The target was a response regulatory domain-containing protein from Flavobacterium, or possibly one domain of it: MEVLNKMKKGLVYDNQKYFSRFLKYEFEQEFDFNVCRNFDYFDQKLNDYSVIIFVIYSEDEIFDFISVYKKGIPVIVCSFNKIILEKLKKMEDISVLDTSSLRSELIIELRNFFNFSIPQYVQK

The starting binder was a nanobody (VHH) of 116 residues: EVQLVESGGGQVETGGSLRLSCQASGSILDLLAVAWFRQRPGKEREFVATIIIKYDITTYGSSVKGRFTISRDNAKSTVYLQMNSLKPEDTAVYYCYAIKGLSNSWGQGTQVTVSS

A model of the two together, with the target as the first chain:
């Protein structure tokens, strides 16, 4: 078994790349992130991932998030858009991240989510 | 698996209105979300509107926001799409789509044609 095979796999939906670059850089020692810009709602390939990070820029992407957040893989939904954040926060059973927060706060919130939600997660 | 039957499609002039219905085989209160998608000629299916059932949260695609309204009637197990101020580019097959737990279902579609 190679050391690289011990990294957890993460799926990032991010159609504009900004937040996925931050994720890849900041958590490179902990996750192998695969970035998807055209999320296939009908594909069952999700079972290989330990976490889904779902970045939403527009209201139509809320439906895409809804299609995956109950599939048994931890999902955190992220947005800069305050209207989208207000809608998502009405949902009691989801993790929501405001990406307009300071970088240090984003790192703390993400690590808290990983610790709570991902079995065998080890901060590095 | 929930069965979905769309109705209410047809032909209408630019500026007109239509209301589409999507009747579900069971209670819509058991569904996570119901959405409308459409497929315009030569294009892929695209999102139109959704309602997240438990929280009554609605969202709309940018091309239809302000003109289309999604709603529901729980007693009739039906979700509606009210389409106002119709344009020729709204011509498409409209599909109802539902999420129930881990499964998804599509309806068969209903044709909407908007003439100039």
């Amino acid at each position: 078994m190679e050391v690289l095979n011990k990294m957890k796999k993460g799926l990032v939906y991010d159609n504009q790349k900004y937040f996925s670059r931050f994720l890849k850089y900041e958590f490179e020692q902990e996750f192998d992130f695969n970035v998807c810009r055209n999320f296939d709602y009908f594909d069952q390939k999700l079972n290989d991932y330990s976490v889904i990070i779902f970045v939403i820029y527009s209201e139509d992407e809320i439906f895409d998030f809804i299609s995956v957040y109950k599939k048994g893989i931890p999902v955190i939904v992220c947005s800069f858009n305050k209207i989208i954040l207000e809608k998502l926060k009405k949902m009691e059973d989801i993790s929501v991240l405001d990406t307009s927060s300071l970088r240090s706060e984003l790192i703390i919130e993400l690590r808290n989510f990983f610790n709570f939600s991902i079995p065998q997660y080890v901060q590095k | 698996e929930v069965q979905l039957v769309e109705s209410g499609g047809g032909q209408v002039e630019t500026g007109g209105s239509l209301r589409l219905s999507c009747q579900a085989s069971g209670s819509i209160l058991d569904l996570l979300a119901v959405a409308w998608f459409r497929q315009r000629p030569g294009k892929e299916r695209e999102f139109v509107a959704t309602i997240i059932i438990k929280y009554d949260i609605t969202t709309y695609g940018s091309s239809v926001k302000g003109r289309f309204t999604i709603s529901r009637d729980n007693a009739k197990s039906t979700v509606y799409l009210q389409m106002n101020s119709l344009k020729p580019e709204d011509t498409a097959v409209y599909y109802c789509y539902a999420i129930k737990g881990l499964s998804n279902s599509w309806g068969q579609g209903t044709q909407v044609t908007v003439s100039s």

The site lay on the target's helical residues E59, D60, I62, F63, I66, S67, I83, K87 and K90, together with loop residues K70, K71 and M91 to I94. In the starting model, target F63 was surrounded by binder A35, F37, F47, T50, Y97 and I99, while the binder's CDR2 reached across to target K87, K90 and M91. Residues are numbered sequentially along each chain, not by an antibody scheme. All structures and binding effects described here were computed, and none was measured.

The first candidate combined A33W in CDR1 with I52M and T59N in CDR2, and it was predicted to bind far more weakly than the starting design. Originally, A33 had grazed target F63 and I66, I52 had rested against I66, and T59 had lain against target E59 and I62. The variant could not be placed reliably on the target. Crowding by tryptophan was one possible cause, but the substitutions could not be judged separately, and none was kept.

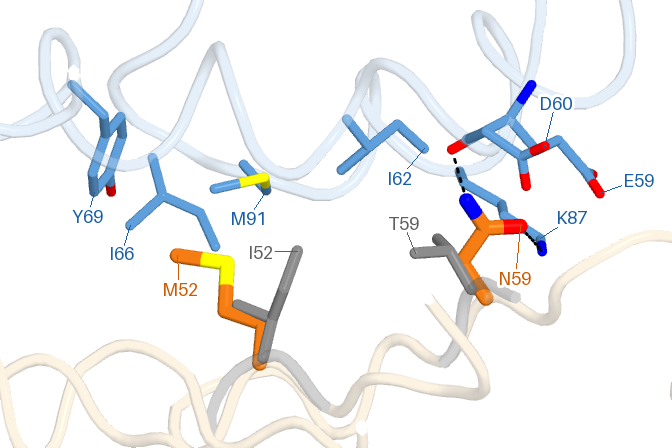
T59N and I52M are shown near target E59, I62, I66 and M91, with old side chains in gray, new ones in orange and target residues in blue. The close-ups each come from a single predicted structure, whose polar contacts are dashed; the description keeps to bonds found in a majority of the models.

Y97R, in CDR3, left predicted binding about the same. Arginine leaned on target F63 as tyrosine had, presumably through its long, flat-ended side chain. Elsewhere, the binder's K54 gained a salt bridge to target E92 and its Y60 a backbone hydrogen bond to target E59, but its L32 lost contact with target I66 and Y69. The starting design remained the best so far.

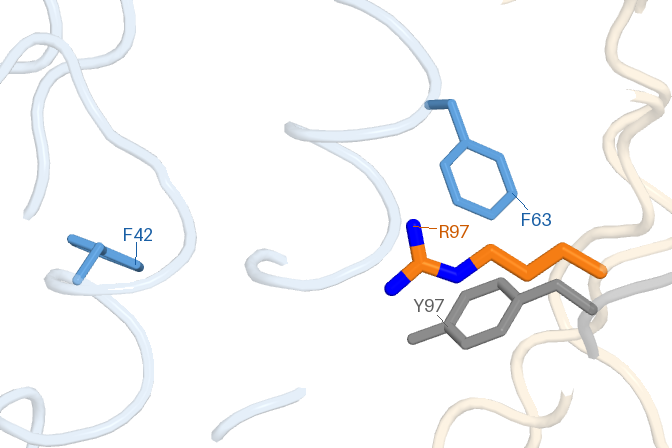
Y97R is shown with target F42 and F63.

The CDR2 substitution I57D gave a much poorer predicted binder, for which no dependable arrangement of the complex emerged. Isoleucine had nestled against target K87, K90 and M91. Although aspartate might seem suited to nearby lysines, their long hydrocarbon stems can form a greasy surface with methionine, and a short, charged group was probably costly to bury there. Isoleucine was retained.

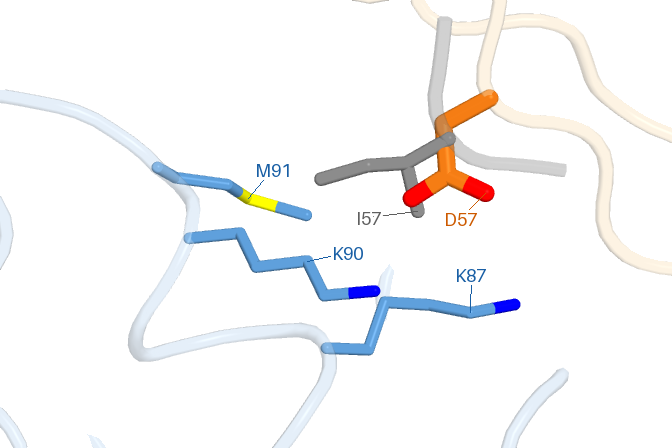
I57D is shown with target K87, K90 and M91.

With Y97N, the nanobody was predicted to bind more tightly. Asparagine only brushed target F63, where tyrosine had made fuller contact. The backbone hydrogen bond from binder Y60 to target E59 appeared again, and binder K65 approached the like-charged target K87, but both changes had accompanied Y97R without benefit. The contacts therefore did not explain the gain, although a smaller residue may have eased the fit around F63. This candidate became the best design so far.

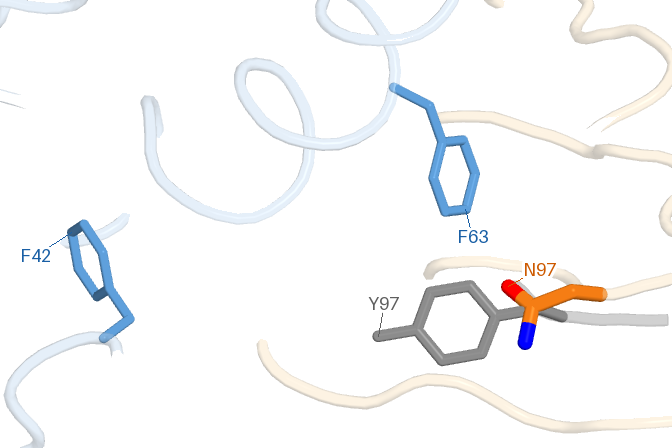
Y97N is shown with target F42 and F63.

On that background, I57L was predicted to be harmful. Leucine kept the contacts with target K87 and M91 but lost the one with K90, while binder L102 gained contact with target K70. The two side chains are equal in size, so their different branching may have mattered in this setting. The Y97N design stayed ahead.

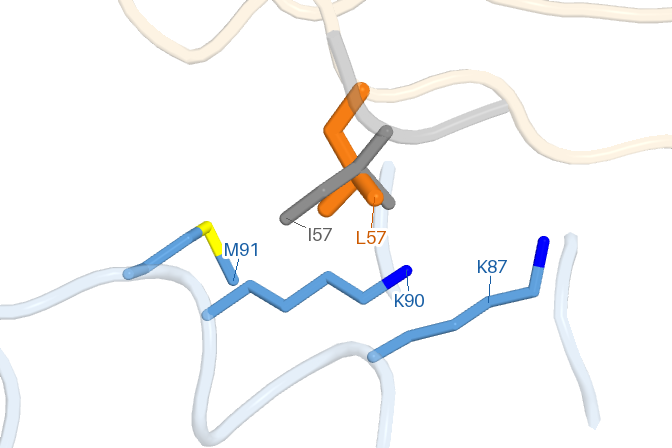
I57L is shown beside target K87, K90 and M91.

The next candidate joined T50S and I57L in CDR2 with L102E in CDR3, and it was a better predicted binder than the best design so far. Serine preserved threonine's contact with target F63, and leucine again met K87 and M91 without K90. Position 102 exchanged contact with target K71 for a light touch on K70, in a lysine-bearing loop that could plausibly favor glutamate. Binder A33 settled against F63 and binder K54 formed a salt bridge with target D93, while binder Y55 lost its hydrogen bond to the backbone of target E92. Since I57L alone had been unfavorable, the gain presumably depended on one or both of its companions. All three were carried forward.

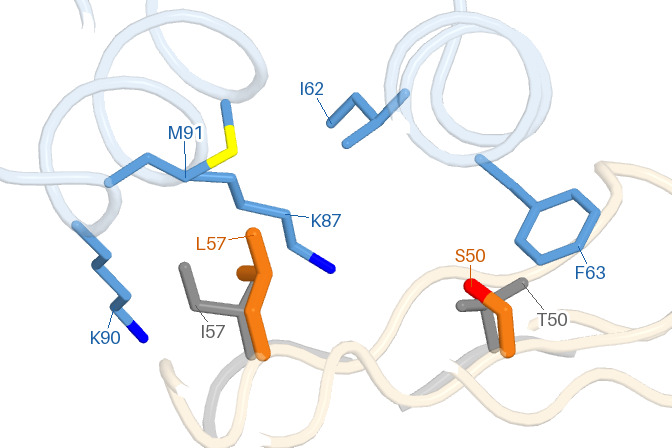
I57L and T50S are shown with target I62, F63, K87, K90 and M91.

T59L, in CDR2, was predicted to tighten binding further. Threonine had contacted target E59 and I62, and leucine kept both while also reaching F63, although binder A33 lost its own contact with that ring. A longer, wholly nonpolar side chain probably covered the hydrophobic surface of I62 and F63 more effectively. This candidate took over as the best design so far.

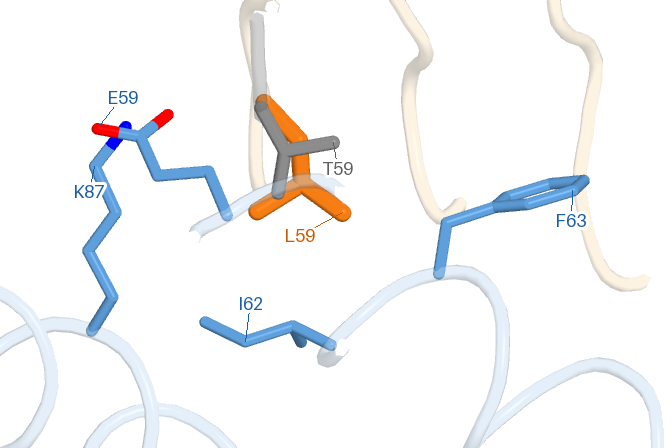
T59L is shown with target E59, I62, F63 and K87.

The CDR2 substitution K54R was predicted to be harmless, though it brought no advantage. Like lysine, arginine formed a salt bridge with target D93 while lying near the positive charge of target K71. Either basic residue appeared able to fill this role, and lysine stayed.

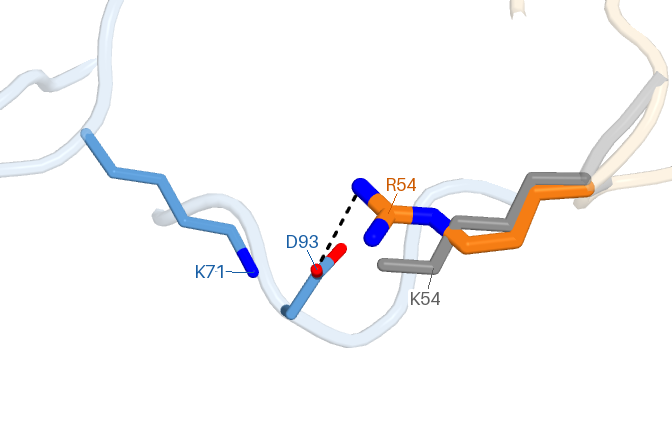
K54R is shown with target K71 and D93.

The S50N candidate was predicted to bind much more weakly. Serine had sat against target F63, whereas asparagine scarcely reached it, and binder Y55 also lost its close packing against target D93. The larger polar amide probably fitted badly in a space beside the ring that had accommodated serine and threonine. The substitution was discarded.

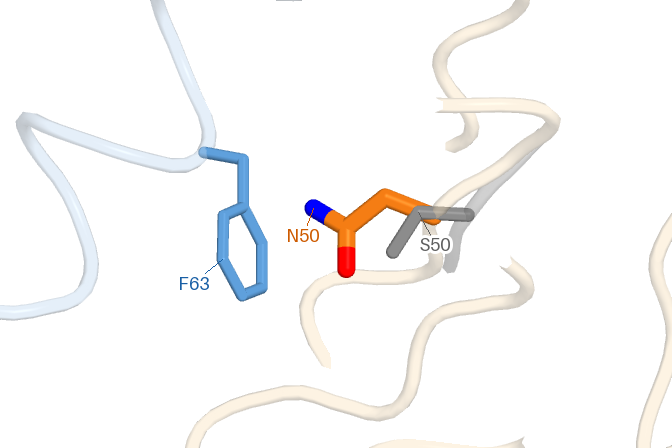
S50N is shown next to target F63.

Y55F, in CDR2, produced a poorer predicted binder. In the best design so far, tyrosine lay against target M91 and D93 and made a hydrogen bond to D93. Phenylalanine retained only the contact with M91. Because the two residues differ by just a hydroxyl, the result suggested that this group's bond to the aspartate was useful, and tyrosine was kept.

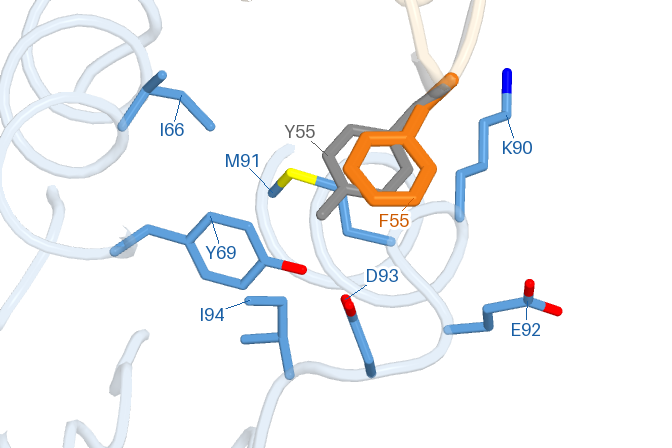
Y55F is shown among target I66, Y69 and K90 to I94.

Y55A was likewise predicted to be harmful. The binder shifted on the target, leaving alanine against target K87 and M91, without tyrosine's hydrogen bond to D93. Binder I52 gained contact with M91, but L57 lost it, and the salt bridge from binder K54 to D93 disappeared. Tyrosine thus seemed to help hold CDR2 in register with the target loop, and the best design so far was unchanged.

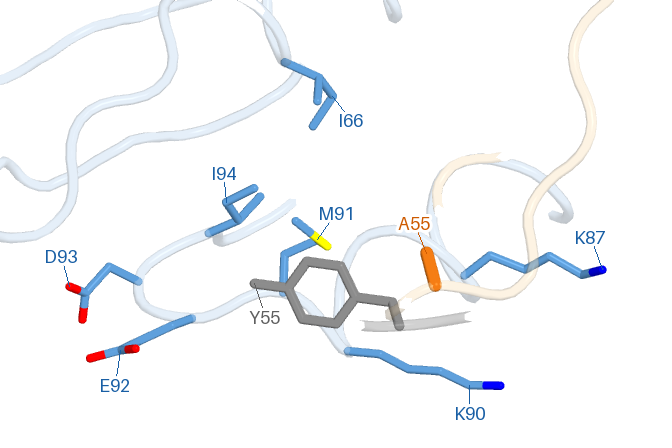
Y55A is shown among target I66, K87 and K90 to I94.

Predicted binding became far weaker with S50Y. Where serine had fitted against target F63, tyrosine yielded no trustworthy model of the bound state. Aromatic rings can pair favorably, but this result and that for asparagine suggested too little room for anything much larger than serine or threonine. Serine remained.

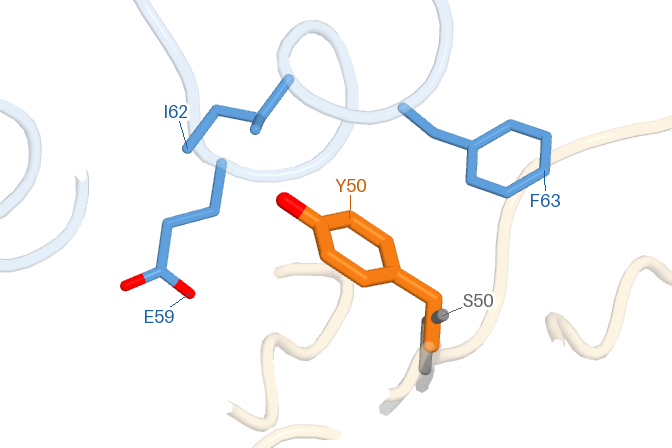
S50Y is shown with target E59, I62 and F63.

In CDR1, L32V made little difference to predicted binding. The shorter valine only skimmed target I66, against which leucine had rested, while binder L57 picked up contact with target K90. Either the contact with I66 contributed little or its weakening was offset. The substitution was not adopted.

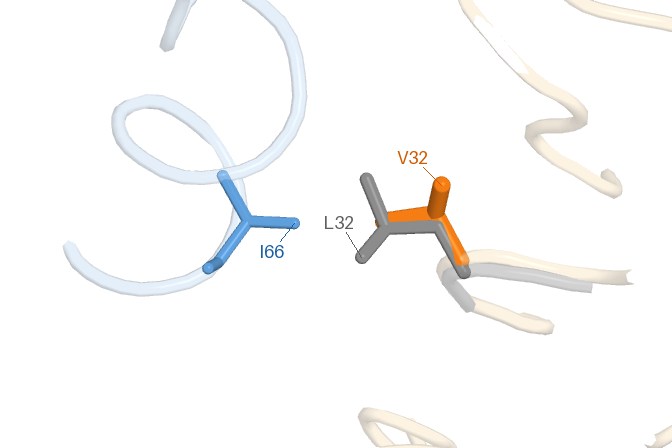
L32V is shown beside target I66.

Y55K gave a far poorer predicted binder. Lysine lay against target E92 and formed a salt bridge with it, giving up tyrosine's contacts with M91 and D93. The neighboring binder K54 also lost its salt bridge to D93. The new ion pair apparently could not replace a ring on methionine and a hydrogen bond to aspartate, so tyrosine stayed.

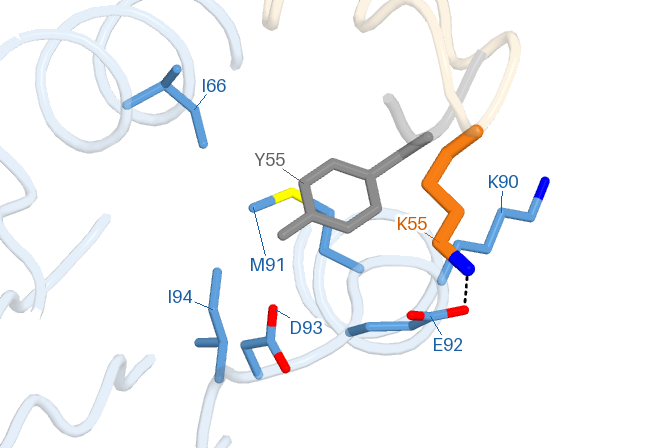
Y55K is shown among target I66 and K90 to I94.

I52K, in CDR2, was predicted to be very harmful. Isoleucine had made a nonpolar contact with target I66, and with lysine the binder found no convincing position on the target. The likely cause was a charge introduced against a hydrophobic surface, where it would shed water without gaining a partner. Isoleucine was retained.

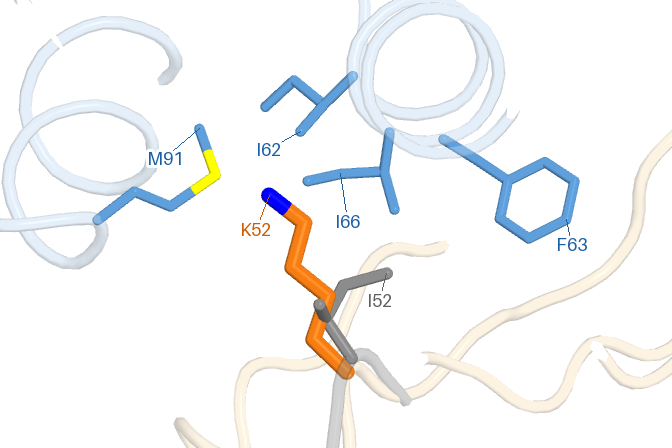
I52K is shown with target I62, F63, I66 and M91, with the variant laid onto the earlier design's pose.

The L57Y candidate was predicted to bind far more weakly. Tyrosine kept leucine's contacts with target K87 and M91 and added a hydrogen bond to the K87 backbone. However, binder Y55 lost its hydrogen bond to target D93, binder K54 switched its salt bridge from D93 to E92, and binder E44 came near the like-charged target D40. The bulky ring seemed to gain a local bond at the expense of its neighbors' interactions, and it was not kept.

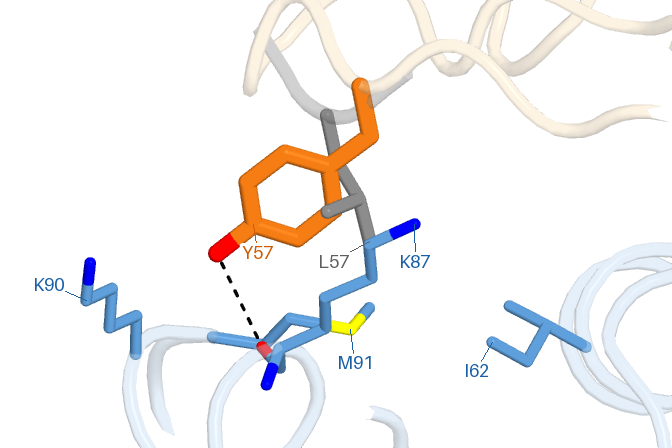
L57Y is shown with target I62, K87, K90 and M91.

The best design overall was therefore the one reached with T59L, carrying T50S, I57L, T59L, Y97N and L102E. It was a far better predicted binder than the starting nanobody, and its interface was modelled with confidence.

Its sequence was: EVQLVESGGGQVETGGSLRLSCQASGSILDLLAVAWFRQRPGKEREFVASIIIKYDLTLYGSSVKGRFTISRDNAKSTVYLQMNSLKPEDTAVYYCNAIKGESNSWGQGTQVTVSS

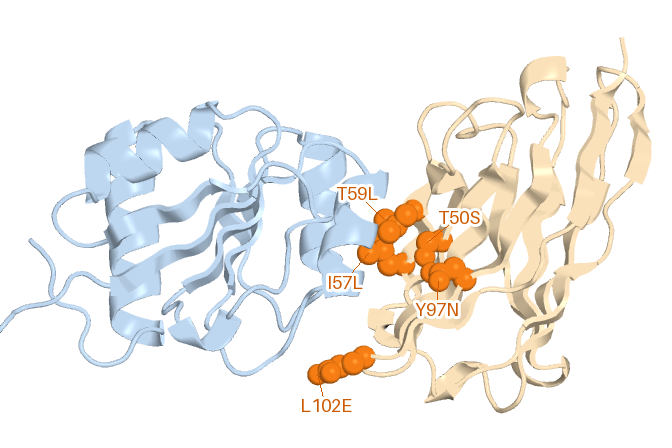
The whole final complex is shown with the target in pale blue, the binder in pale orange and the side chains that differ from the start as orange spheres.

Taken together, the predictions favored a close, largely nonpolar enclosure of target F63 by binder A35, F37, F47, S50, L59 and I99. Within it, position 50 suited a small residue such as serine or threonine, and position 59 did better with leucine than threonine. Nearby, position 97 favored asparagine over the larger tyrosine or arginine. Target I66 was best met by a hydrophobic residue at binder position 52, while position 32 accepted leucine or valine. The surface of target K87 and M91 called for a medium-sized aliphatic residue at binder position 57.

Around this core, the predictions favored tyrosine at binder position 55, contacting target M91 and hydrogen bonding to D93, with lysine or arginine at position 54 to pair with the same aspartate. The binder's T58 and Y60 backbones and K65 side chain supplied further polar links to target K87 and E59, though these positions were never varied, and the separate value of binder E102 beside target K70 remained uncertain. The changes to avoid were lysine at position 52, aspartate or tyrosine at 57, larger side chains at 50 and the loss of tyrosine at 55, even when the replacement offered a new salt bridge or hydrogen bond.